User: The target is the bacterial ATP-dependent Clp protease adapter protein ClpS.

Target sequence: MKPIIQATNENDDSDEDGSQGGLGTITRDKQELKEPKMYKVLLLNDDYTTMDFVVAVLESIFQKSPSDATRIMLEVHQKGSGLCGVYPKEIAEAKVTAVEFRAQEEDFPLKCIMEEV

Starting minibinder: SGLTPAQLRRKYRRTLRQIERILAVLIRKLKRMLASGKSSPQAVQDMINVINFVIGAYQKTERRLAAV

Modelled complex:
């Protein structure tokens, strides 16, 4: 089973958690008081992942209605990618991780990426 | 064509360990969000929803392992 690490780049965790214990980590407040950066989360088409699985992912992980999940799945199939939602960094990373885990569990090569808006 | 029972048990046990690692990462992210106080209520709820989904995957995998 492939490791999740390459998909999420878990290194993001290491930067922020120091703020709880170390005095040298208080600087983040200035950055956090401005608008949070938002990320698009996209599913990418491939030749092996089933349409039903893509719909299931959209309903369960992205909380889409059945009609919206179907519409986005068709977009993935027809246009090569489909927008699943727009989220702050931490949420986008969590959703990408969940998709990649779910795809690995079912042996699908489904790819999920995030891009800054 | 399918896996033997022994192979399935090893696969599911490996999957459970992977899910535990993912949950640890997500819970750490949630703790940081709560401690910072800068995440919106919706962002906090979204993270909780992802964590609950992954917990559900853990429970499903446990049931699958028990059924082998």

All structures and outcomes here are computed predictions, not measurements.

True or false: K38R/N49D would cost the binder some predicted binding.

Advisor: False; it is predicted to gain binding, and becomes the running best. The binder's loop residue K38 touches target E32, and arginine adds a salt bridge there, a plausible benefit. Position 49 has no steady contact either way. The pose shifts: binder Q18 meets target F101, while binder K11 and R64 lose salt bridges to target D107 and E106.

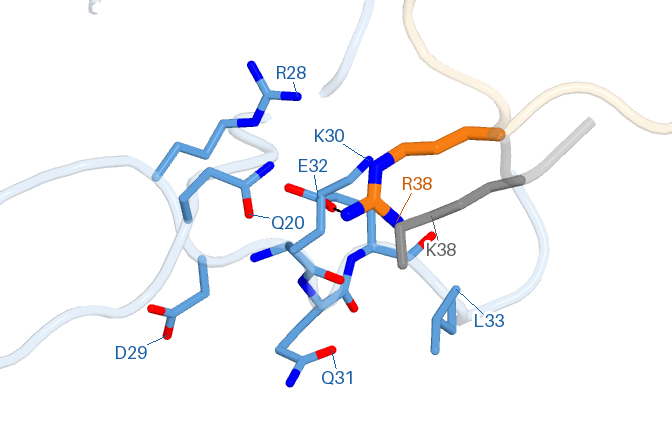
K38R near target E32, with the old side chain gray, the new one orange and target residues blue. Throughout, dashed lines are the polar contacts of just the one model drawn; the text goes by what most predictions agree on, which may be fewer bonds.

User: Does I19W/A43L make the running best stick better in the predictions?

Advisor: No, modelled binding is far worse. Binder I19, in helix 1, rests against target F101, while A43, in helix 2, grazes target P88 and I91. The variant has no reliable placement. Tryptophan may crowd F101, though either mutation could be responsible.

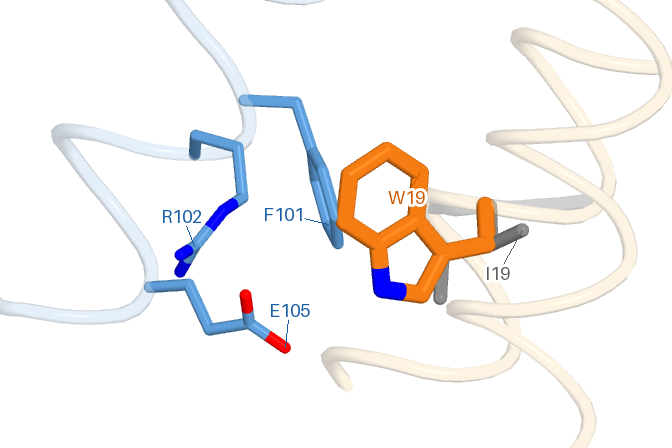
I19W overlaid on the earlier pose, near target F101, R102 and E105.

User: Determine whether predicted binding rises after L26P/R38Q.

Advisor: No, it falls sharply, leaving no convincing complex. Binder L26 sits against target A94, and proline probably disrupts helix 1 there. Glutamine at 38 also lacks the charge that pairs with target E32.

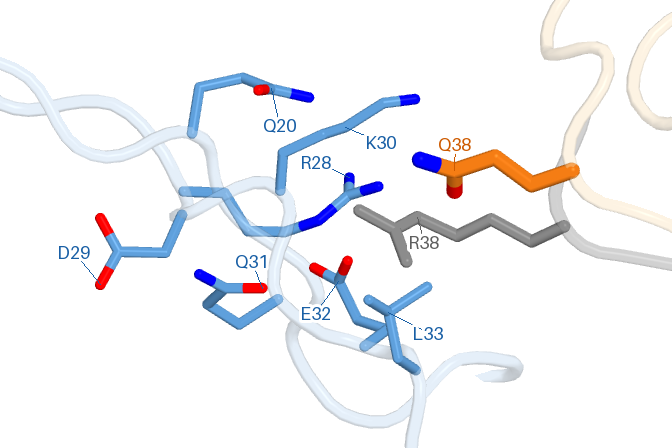
R38Q overlaid on the earlier pose, near target Q31, E32 and L33.

User: Rate Q18F/M33K for its expected effect on binding.

Advisor: Most likely very harmful. Binder Q18 touches target F101 and hydrogen-bonds to Q104, a bond phenylalanine cannot make. M33K puts a charge beside the target's hydrophobic I91. With the variant's position uncertain, neither explanation can be singled out.

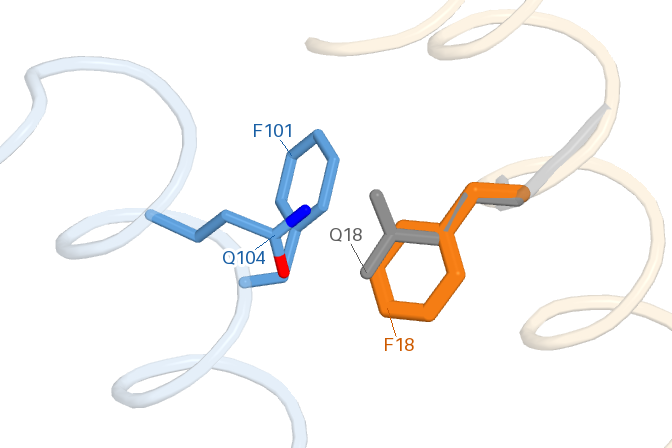
Q18F overlaid on the earlier pose, near target F101 and Q104.

User: Is modelled binding enhanced by Q18K/D49N?

Advisor: No, it is greatly diminished, and no dependable pose emerges. Lysine may fit poorly where binder Q18 meets target F101 and Q104. D49N restores the starting residue at a position without steady contacts, so Q18K is the likelier cause.

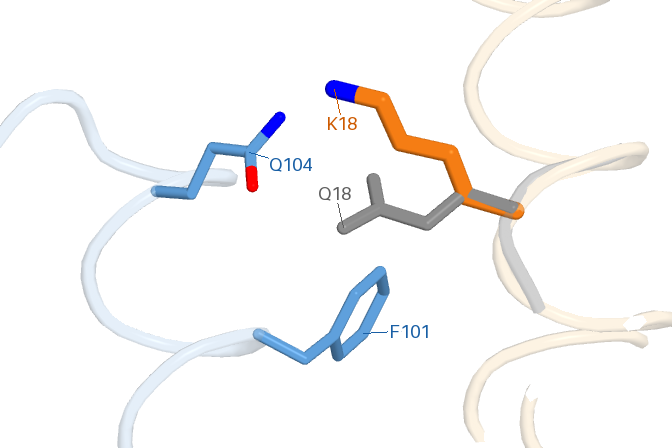
Q18K overlaid on the earlier pose, near target F101 and Q104.

User: Is predicted binding lower or higher after I22Q/L26H?

Advisor: Much lower. Binder I22 covers target T97 and F101, and L26 covers target A94, one helical turn along. Making both more polar probably weakens this hydrophobic strip, and the binder finds no clear seat.

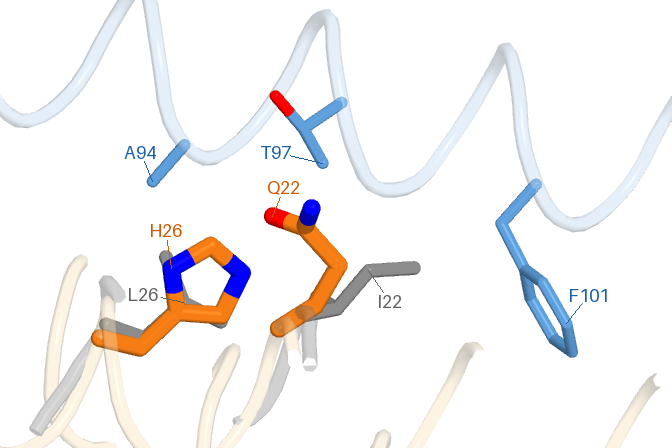
I22Q/L26H overlaid on the earlier pose, near target A94, T97 and F101.

User: True or false: K29G/V50T would cost some predicted binding.

Advisor: True, the predicted loss is large, with no trustworthy pose. Glycine removes binder K29's salt bridge to target E93 and may loosen helix 1. Threonine adds polarity where binder V50, in helix 2, lies against target A94 and K95. Their contributions cannot be separated.

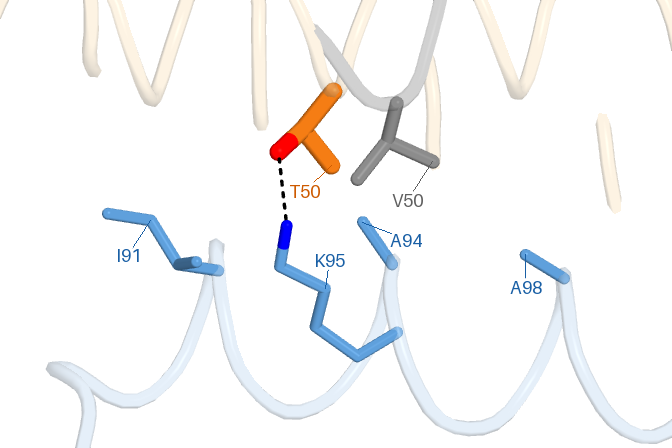
V50T near target I91, A94, K95 and A98.

User: Is L26R/V50I expected to make the binder stick better?

Advisor: No, it is expected to bind far worse, and its placement is unresolved. Binder L26 and V50 both contact target A94. Arginine brings a charge to that nonpolar spot, and isoleucine's extra carbon might crowd it.

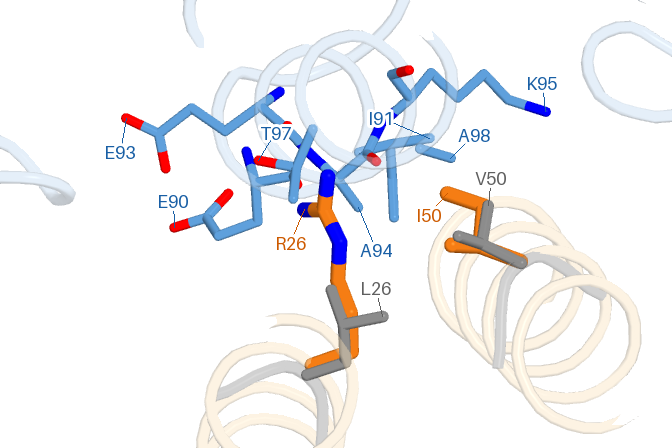
L26R/V50I overlaid on the earlier pose, near target E93, A94 and K95.

User: Determine whether computed binding rises after A43M/V50I.

Advisor: No, it drops steeply, again without a credible complex. Both binder side chains grow, at 43 beside target P88 and I91, and at 50 beside target A94 and K95. V50I appears in two losses, suggesting limited room, but never appears alone.

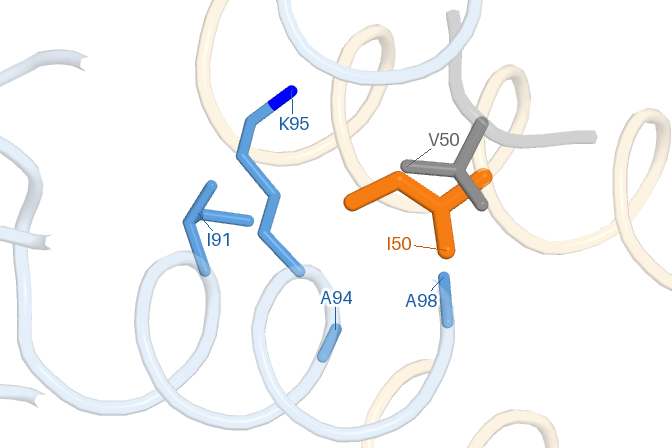
V50I near target I91, A94, K95 and A98.

User: Rate K11I/I22T as a modification to predicted binding.

Advisor: Most likely strongly harmful; no firm pose remains. Binder K11 only brushes target E105, whereas I22 lies against target T97 and F101. As with glutamine earlier, losing hydrophobic surface at 22 seems the more plausible problem.

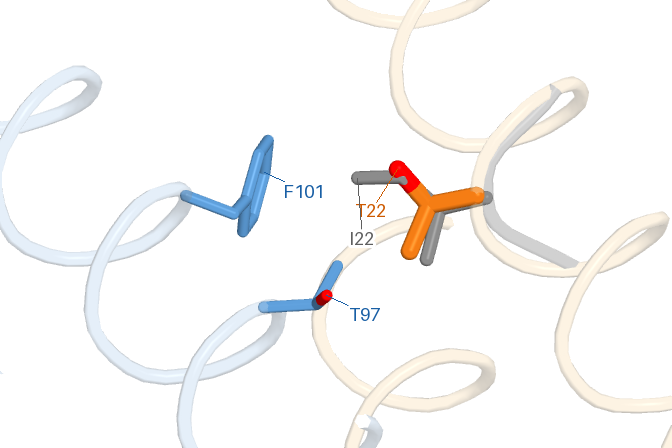
I22T overlaid on the earlier pose, near target T97 and F101.

User: Is predicted binding enhanced by G2N/V54F?

Advisor: Yes, it is greatly enhanced in the prediction, making this the running best. Binder V54 has no steady target contact, but phenylalanine reaches from helix 2 to target T97, A98 and F101. That hydrophobic and aromatic packing probably explains the gain, since loop position 2 makes no steady contact before or after.

The pose also shifts. Binder D49 meets target Q63, F53 trades target S60 for F101, and R64 forms a salt bridge with target E105. Binder Q18 loses its hydrogen bond to target Q104, and I22 leaves target F101.

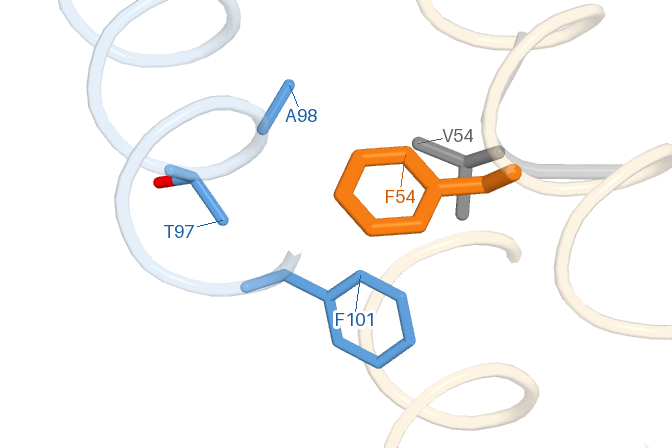
V54F near target T97, A98 and F101.

User: Is modelled binding lower or higher after M33Q/R64Y?

Advisor: Neither; it is essentially the same, so the running best stands. Binder M33 now only skims target I91, as does glutamine in a shifted pose. Tyrosine at 64 gives up the salt bridge to target E105, which suggests that pairing contributes little.

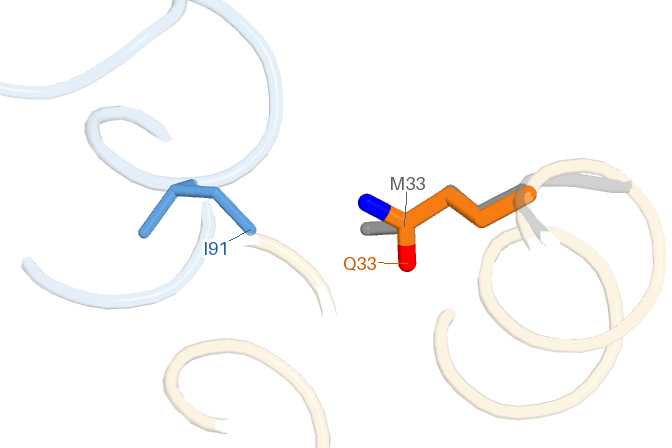
M33Q near target I91, with the old binder overlaid on the new pose.

User: True or false: K29R/V50T would cost some predicted binding.

Advisor: False; predicted binding is retained, without displacing the running best. Arginine at 29 touches target E90 instead of pairing with E93. Threonine at 50, similar in size to valine, keeps target A94 and hydrogen-bonds to K95. As the pose moves, binder M33 settles against target I91 and K60 nears the like-charged target R102. The earlier loss with V50T may therefore reflect K29G, or the absence of binder F54.

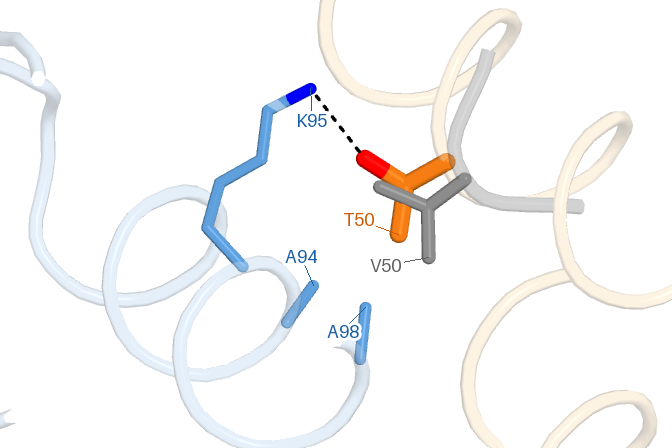
V50T near target A94, K95 and A98.

User: Does I19L/F53Y make the binder stick better in the model?

Advisor: No, modelled binding stays roughly level, and neither mutation is kept. Leucine at 19 preserves the hydrophobic contact with target F101. Tyrosine at 53 retains target I61, A98 and R102 but loses F101 in a shifted pose. Similar shapes seem acceptable at both positions.

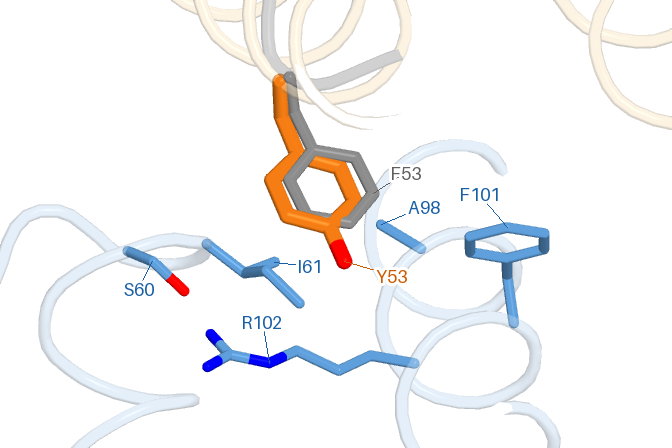
F53Y near target I61, A98, F101 and R102, with the old binder overlaid on the new pose.

User: Determine whether predicted binding rises after R38K/P41R.

Advisor: No, it stays flat, and the running best is unchanged. Neither binder position has a steady target contact before or after, R38 having already lost its bridge to target E32. The pose shifts and binder D49 leaves target Q63, apparently at little cost.

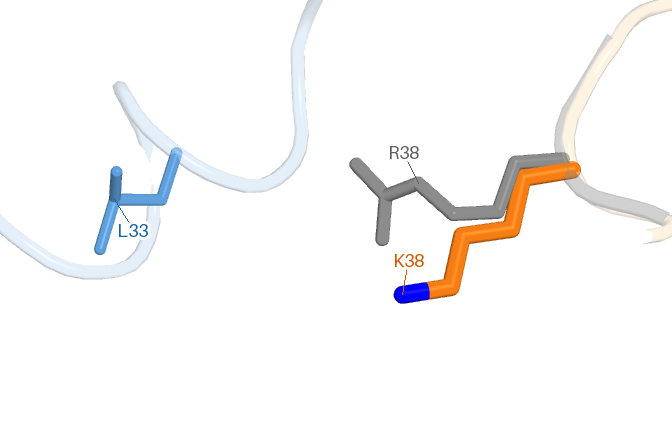
R38K near target L33.

User: Rate A43I/R64E for its expected effect on binding.

Advisor: Neutral, most likely, so it is not carried forward. Isoleucine at 43 turns a glancing contact with target P88 and I91 into real packing, while glutamate at 64 loses the bridge to target E105. These may cancel, or both may be minor. Bulk at 43 is tolerated here, so it need not explain the earlier losses.

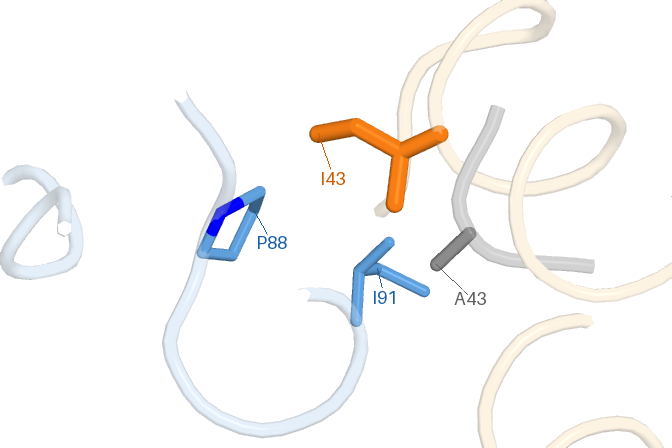
A43I near target P88 and I91.

User: Which design is best overall, and what does this target want?

Advisor: The best carries G2N/K38R/N49D/V54F, with a confidently modelled interface and far better predicted binding than the start.

Final sequence: SNLTPAQLRRKYRRTLRQIERILAVLIRKLKRMLASGRSSPQAVQDMIDVINFFIGAYQKTERRLAAV

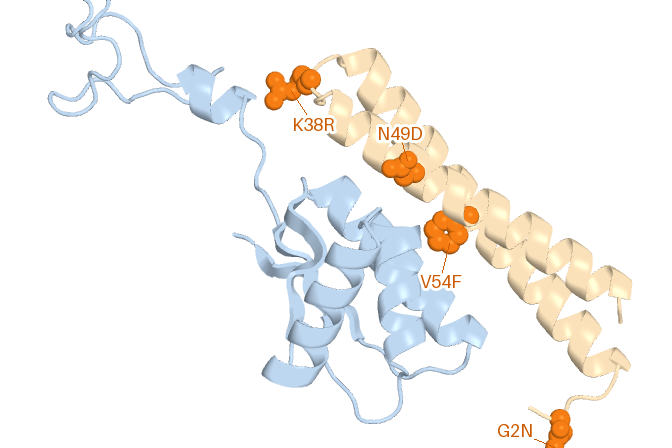
The final complex, with the target pale blue, the binder pale orange and side chains that differ from the start as orange spheres.

The predictions favor hydrophobic coverage of the target helix running from I91 to F101. The clearest gain accompanies binder F54, lying across target T97, A98 and F101. Next to it, binder position 53 suits phenylalanine or tyrosine, and 19 suits isoleucine or leucine. Binder T15, Q18 and A57 also surround target F101. Nonpolar I22 and M47 cover target T97, I91 and A94, binder D46 meets target Y87 and I91, and position 50 suits compact valine or threonine.

Salt bridges from binder positions 29, 38 and 64 appear dispensable once F54 is present. The predictions argue against polar residues at 22, proline or polar residues at 26, glycine at 29, tryptophan at 19, isoleucine at 50, and phenylalanine or lysine at 18. Each of those warnings comes from paired mutations on a design lacking F54, so individual blame remains uncertain.